# Fitting a nanobody to a helical surface

How does a binder cover a patch of aromatic and aliphatic side chains when charged residues and exposed backbone lie right beside it? Burying nonpolar surface is generally favorable, but a polar group stripped of water needs a new partner. That is the problem posed by this site on the target, an antitoxin Xre/MbcA/ParS-like toxin-binding domain-containing protein.

Target sequence: MKSHRDAKDSARDPRKVIAQLGTTGDELARTLGLDKDATRRMESDDIQRRIGSMLEVLSKVEPRFGSMIMAYAWYRFEPLSGFSGETAMELVRCDRVQDVLTYIDAVNAGVHA

Starting nanobody: EVQLLESGGGEVQPGGSLRLSCAASGFTFSDYFMSWYRQAPGKQREWVSTIGVEGEANYAESVKGRFTISRDNAKNTLYLQMSSLRAEDTAVYYCAKVFSGRGTSISPSPLYWGQGTLVTVKP

All structures and binding outcomes here are computational estimates from predicted interfaces, and none has been measured. Residues are numbered sequentially along each chain, without an antibody numbering scheme. Each variant is built from and compared with the working design, the best one so far.

## CDR3 and the nonpolar patch

What happens with F99L/S100T, in the binder's CDR3 loop? F99 rests against target F65, A73, W74 and E78, while S100 just grazes target F77.

Prediction: The variant is expected to bind much more weakly, and it has no reliable pose. Losing the ring may matter, but the two mutations cannot be separated.

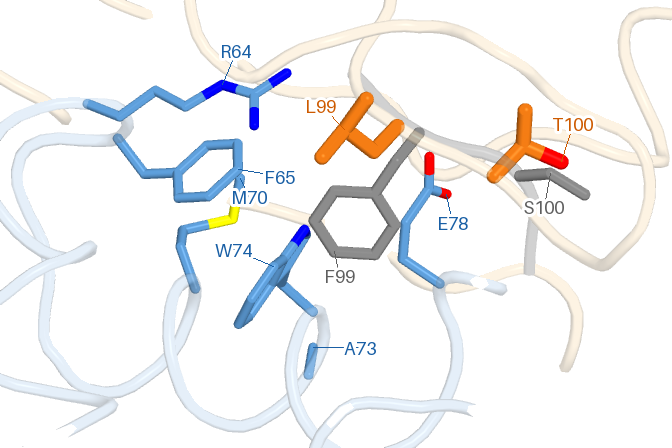
F99L/S100T is laid onto the earlier pose near target F65, A73, W74 and E78, with old side chains gray, new ones orange and target residues blue. These views use one predicted model apiece and draw its polar contacts as dashes; the text counts only contacts that most of the models share.

What does G101E do? This CDR3 glycine makes only glancing contact with target F77.

Prediction: Computed affinity is lower, and the binder's placement becomes uncertain. The loop may need glycine's backbone freedom, or a carboxylate may sit poorly beside the aromatic ring.

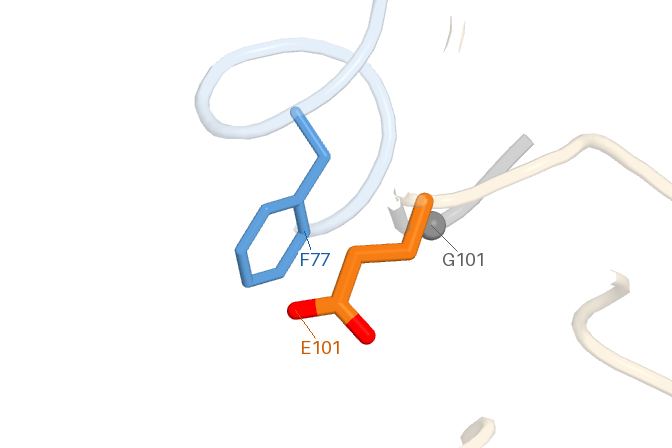
Binder mutation G101E is shown with target F77.

How does F99E fare alone? It puts an acid where the binder's ring meets target F65, A73, W74 and E78.

Prediction: The variant is far inferior by the score, with no dependable pose. Glutamate probably gives up nonpolar packing while bringing a negative charge close to target E78.

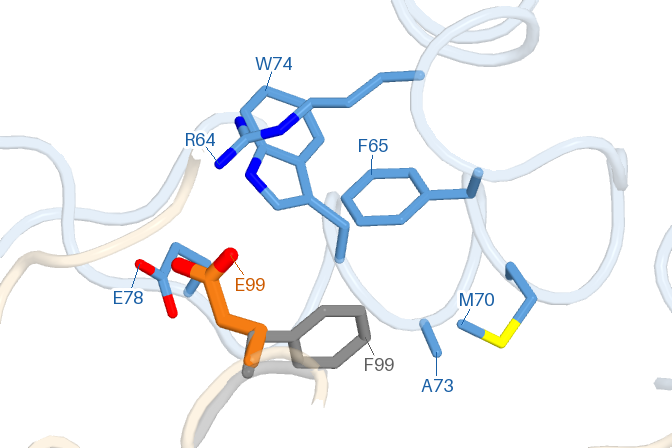
F99E is overlaid on the earlier pose among target F65, M70, A73, W74 and E78.

What about F99T/S107E? A small, branched alcohol replaces the ring on that same patch, and an acid replaces a CDR3 serine that has no consistent target contact.

Prediction: Modelled affinity falls steeply, and no convincing complex emerges. Threonine may be too small and polar for the patch, though E107 could contribute. The starting sequence remains the working design.

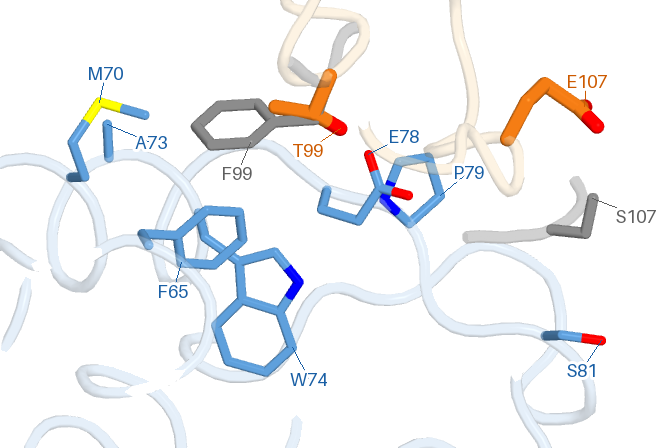
F99T/S107E is placed on the earlier pose with target F65, W74, E78, P79 and S81.

Does the position of a branch matter? L111I exchanges one isomer for another at a CDR3 site that leans on target F65.

Prediction: The variant is expected to bind more tightly and becomes the working design. I111 still meets target F65, so the contacts do not explain the gain. Branching nearer the backbone may refine the fit or steady the loop.

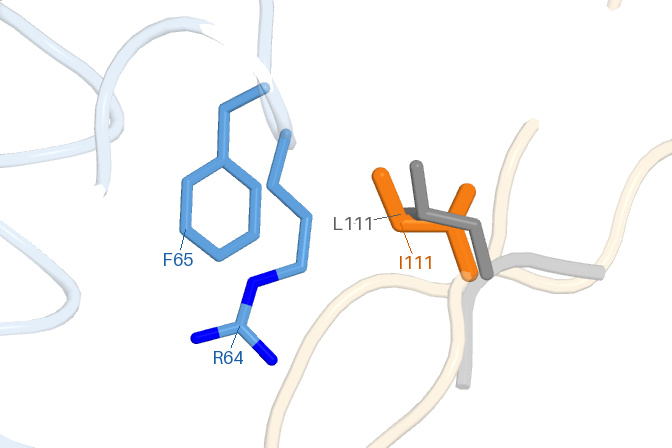
L111I appears beside target R64 and F65.

What follows from F99Y/S100T/S107M? Binder F99 now lies against target F65, M70, A73 and W74. S100 brushes target F77 and E78, and S107 brushes target E78 and S81.

Prediction: The computed effect is strongly negative, leaving no trustworthy pose. Burying tyrosine's hydroxyl could be costly, but the other mutations may share the blame.

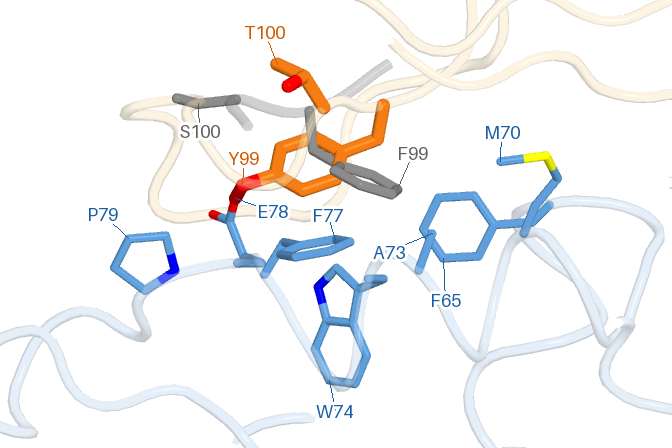
F99Y and S100T are shown with target F65, M70, A73, W74 and F77.

## CDR3 along the target's loop

What do two added aromatics, G103W/P108F, bring to CDR3? G103 lightly touches target P79, and P108 sits against target V107.

Prediction: The variant is inferior by the score and is set aside. W103 still only skims target P79, whereas F108 reaches target V61, R64, W74, Y103 and V107. Binder N58 also gains a hydrogen bond to the backbone of target G22. These added contacts do not explain the loss; perhaps glycine and proline support a loop shape that the larger residues disturb.

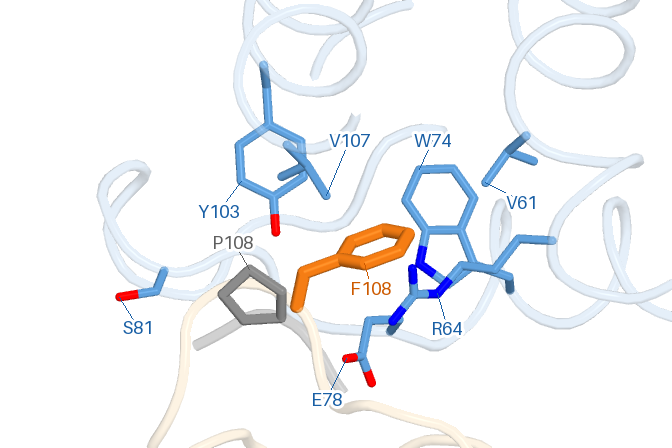
P108F is drawn among target V61, R64, W74, Y103 and V107.

How does S100N/S107L compare? Both binder serines are peripheral, with S100 grazing target F77 and E78, and S107 grazing target E78 and S81.

Prediction: Computed affinity is higher, and both mutations join the working design. N100 lightly touches target F77, as L107 does target P79. Elsewhere, binder P108 gains contact with target S81, while binder V98 loses contact with target F65. The benefit may come from a resettled loop, and neither mutation can claim it alone.

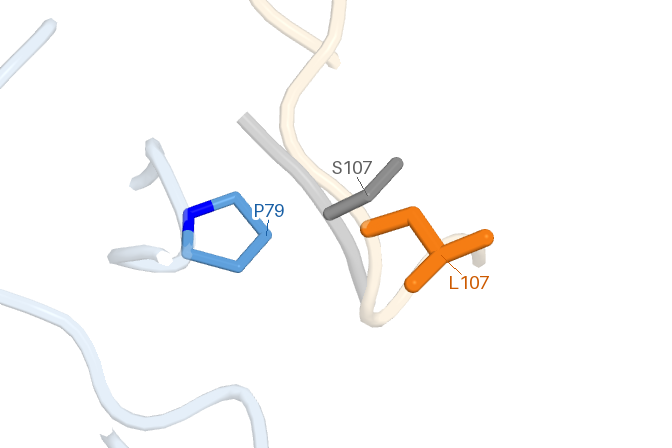
S107L is shown near target P79, with the old binder laid onto the new pose.

What does F99I do? An aliphatic side chain replaces the binder ring that covers target F65, M70, A73 and W74.

Prediction: Expected affinity is about the same, and the working design keeps F99. I99 meets all those partners and also target F77. Aromaticity therefore seems dispensable here, provided a nonpolar side chain has a suitable shape.

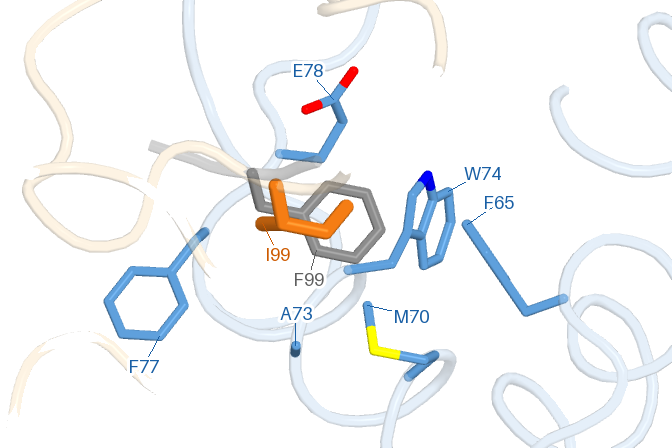
F99I is seen against target F65, M70, A73, W74 and F77.

## CDR2, CDR1 and the flanks of CDR3

What if an amide becomes an acid, as in N58D? This CDR2 asparagine rests on target I69.

Prediction: The variant is modelled to bind far more weakly. D58 still contacts target I69, so a lost partner is not the explanation. With size nearly unchanged, a plausible cost is partly burying a charge against a hydrocarbon side chain.

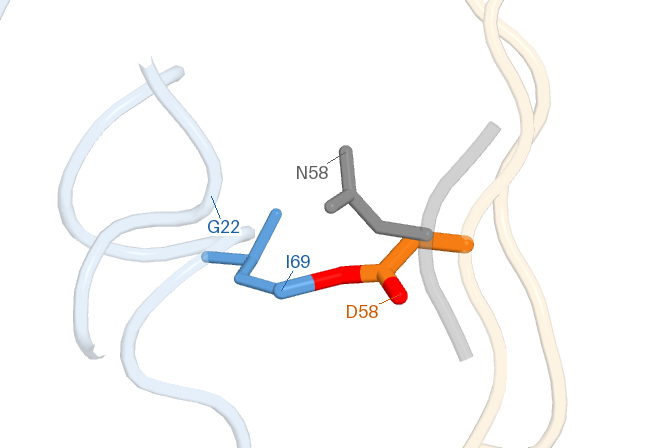
N58D appears with target G22 and I69.

How do positive charges fare in G101K/S105K? In CDR3, G101 just reaches target F77, and S105 just reaches target P79.

Prediction: Computed affinity is much lower, and the binder cannot be placed with confidence. Although the target has acidic residues nearby, any attraction is apparently outweighed, perhaps by crowding or the loss of glycine's flexibility.

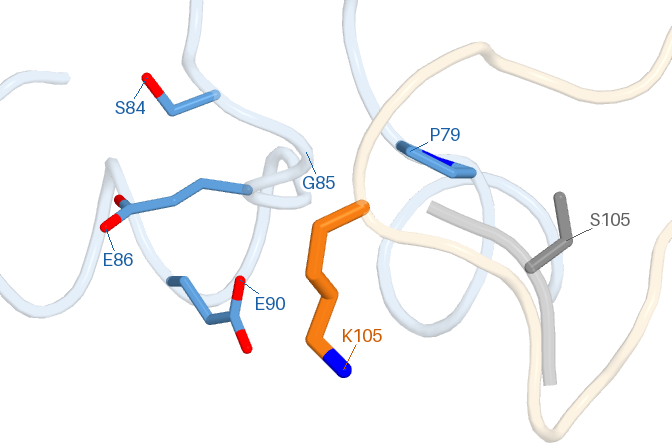
S105K is overlaid on the earlier pose near target P79, S84, G85, E86 and E90.

What is the effect of F33E/S109Q/I111Y? F33, in CDR1, lies against target A73 and F77. In CDR3, S109 forms a backbone hydrogen bond with target E78, and I111 contacts target F65.

Prediction: The variant is far inferior by the score and lacks a credible pose. Charging a nonpolar contact at binder position 33 is one likely cost and crowding at 111 is another, but neither is isolated.

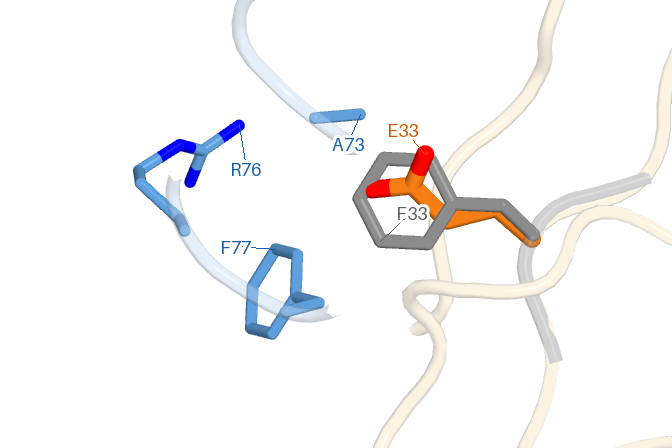
F33E is laid onto the earlier pose beside target A73, R76 and F77.

And L107P/I111V? Binder L107 skims target P79, while I111 presses against target F65.

Prediction: The modelled effect is large and negative, with no reliable structure for the complex. Proline restricts the backbone and valine shortens a packing side chain, so either could be responsible.

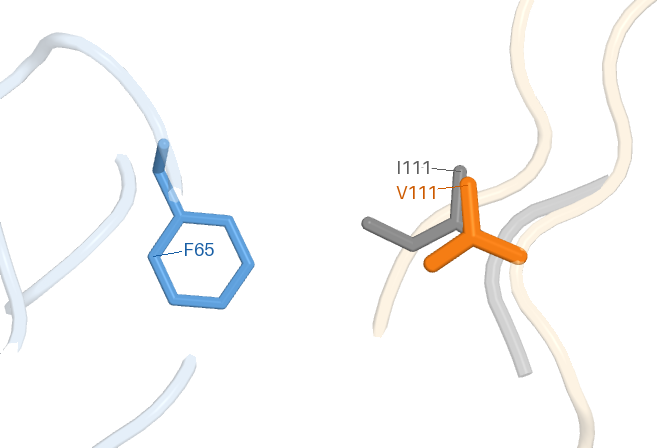
I111V is placed on the earlier pose next to target F65.

Where does G101E/P108H/S109Y lead? Binder G101 brushes target F77, P108 rests on target P79 and S81, and S109 makes its backbone hydrogen bond with target E78.

Prediction: Much weaker binding is expected, and the pose is unresolved. G101E is unfavorable alone in the starting design, and the two bulky replacements may further distort CDR3. The working design stays as it is.

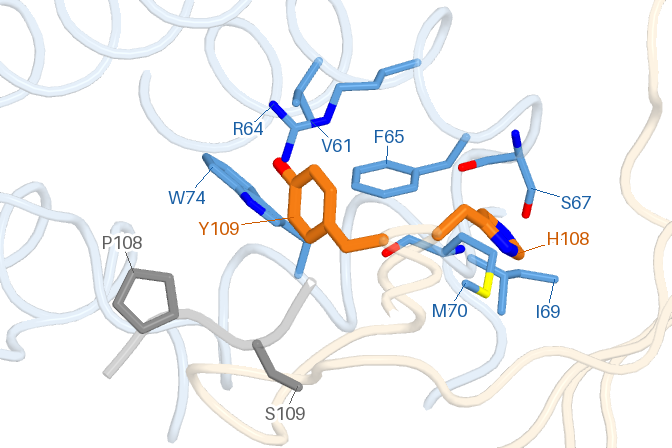
P108H and S109Y are overlaid on the earlier pose with target V61, R64, F65, M70 and W74.

What comes of N58Y/N100S/I106G? N58 in CDR2 contacts target I69. In CDR3, N100 grazes target F77, and I106 grazes target P79 and G85.

Prediction: The variant is superior by the score and becomes the working design, in a shifted pose. Y58 stays on target I69, the restored S100 brushes target F77, E78 and P79, and G106 makes a backbone hydrogen bond with target S81. Binder Y37, F99 and P108 gain packing against target F65, E78 and Y103, respectively. Meanwhile, binder F33 leaves target A73, and binder S109 loses its bond to target E78.

Tyrosine may cover the target's isoleucine better, and glycine may let the backbone approach the target's loop, but the credit belongs to the combination.

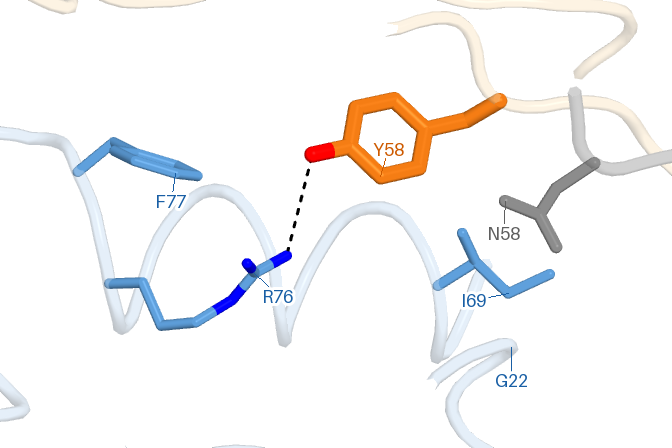
N58Y is shown with target G22, I69, R76 and F77.

## The central patch and its borders

How does the shifted interface respond to F99M/G106Y? Binder F99 contacts target F65, M70, A73, W74 and E78, while G106 bonds through its backbone to target S81.

Prediction: Modelled affinity is far lower. M99 retains target F65, A73 and W74 but loses M70 and E78. Y106 keeps the hydrogen bond and adds packing against target S84 and G85, while binder P108 loses target Y103. The new contacts at the edge may fail to repay thinner packing in the center.

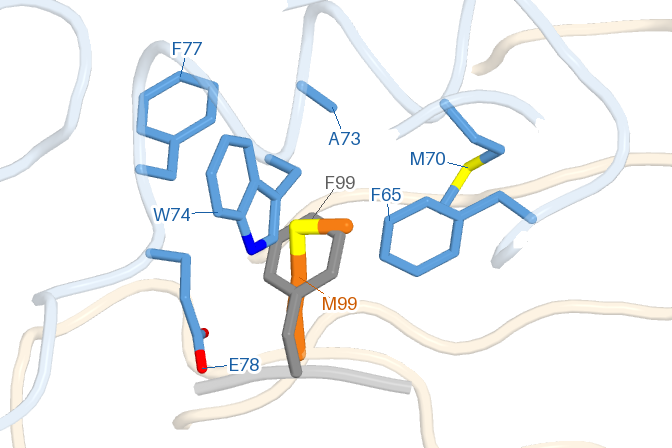
F99M is drawn with target F65, M70, A73, W74 and E78.

What does S35G/Y58K/L107F do across the CDRs? S35 in CDR1 lightly touches target M70, Y58 in CDR2 lies on target I69, and L107 in CDR3 skims target S81.

Prediction: The computed effect is strongly negative. G35 and F107 have no persistent target contact, while K58 stays against target I69 and hydrogen-bonds to the backbone of target G22. As with N58D, charge may be unwelcome here, although the accompanying mutations leave the cause open.

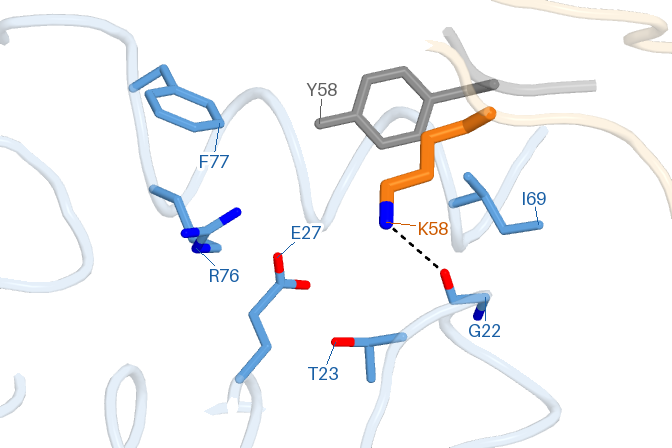
Y58K appears near target G22, T23, E27 and I69.

What does F99W make of the central patch? A larger ring system replaces the binder phenylalanine that meets target F65, M70, A73, W74 and E78.

Prediction: The variant is expected to bind much more weakly and has no dependable pose, so F99 stays. Since isoleucine is tolerated in an earlier working design, the indole probably has the wrong size or shape for this space.

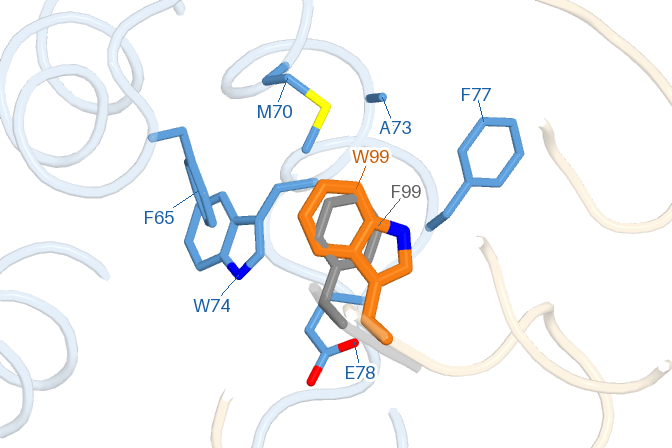
F99W is shown among target F65, M70, A73, W74, F77 and E78.

## The interface as a whole

The best design carries N58Y/I106G/S107L/L111I. Its predicted affinity is much higher than that of the start, and its interface is modelled with moderate confidence.

Final nanobody: EVQLLESGGGEVQPGGSLRLSCAASGFTFSDYFMSWYRQAPGKQREWVSTIGVEGEAYYAESVKGRFTISRDNAKNTLYLQMSSLRAEDTAVYYCAKVFSGRGTSGLPSPIYWGQGTLVTVKP

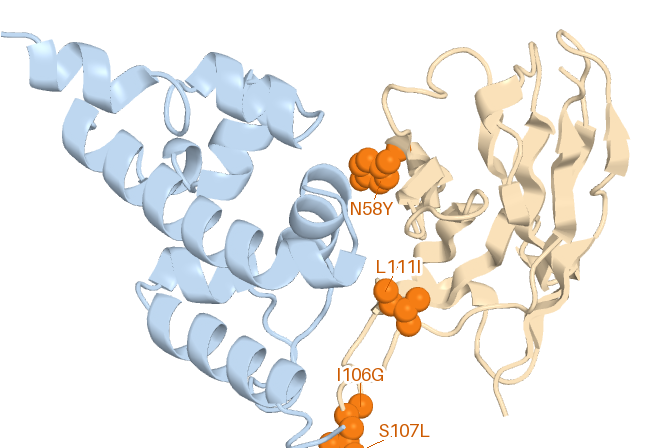
The final complex shows the target in pale blue and the binder in pale orange, with side chains that differ from the start as orange spheres.

What, then, does this target want? The predictions favor closely fitted nonpolar side chains over its helical patch. Binder F99 covers target F65, M70, A73 and W74, supported by binder V98 and I111. At 99, phenylalanine or isoleucine serves, and at 111 isoleucine is preferred to leucine. Binder F33 covers target F77, while binder Y37, W47 and T50 line the target stretch from F65 to M70, with Y37 also hydrogen-bonding to its backbone. These last assignments rest on modelled contacts rather than individual mutations.

At the edges, the predictions favor an uncharged residue at binder position 58 against target I69, with tyrosine in the best combination. That combination also keeps compact residues in CDR3: G106 and S109 make backbone hydrogen bonds with target S81 and R64, respectively, and P108 meets target Y103 and V107.

The predictions argue against an acid at binder position 58, 99 or 101, and against tryptophan at 99. They also counsel caution with aromatic replacements for CDR3's glycines and proline, since such variants can touch more of the target and still have lower predicted affinity.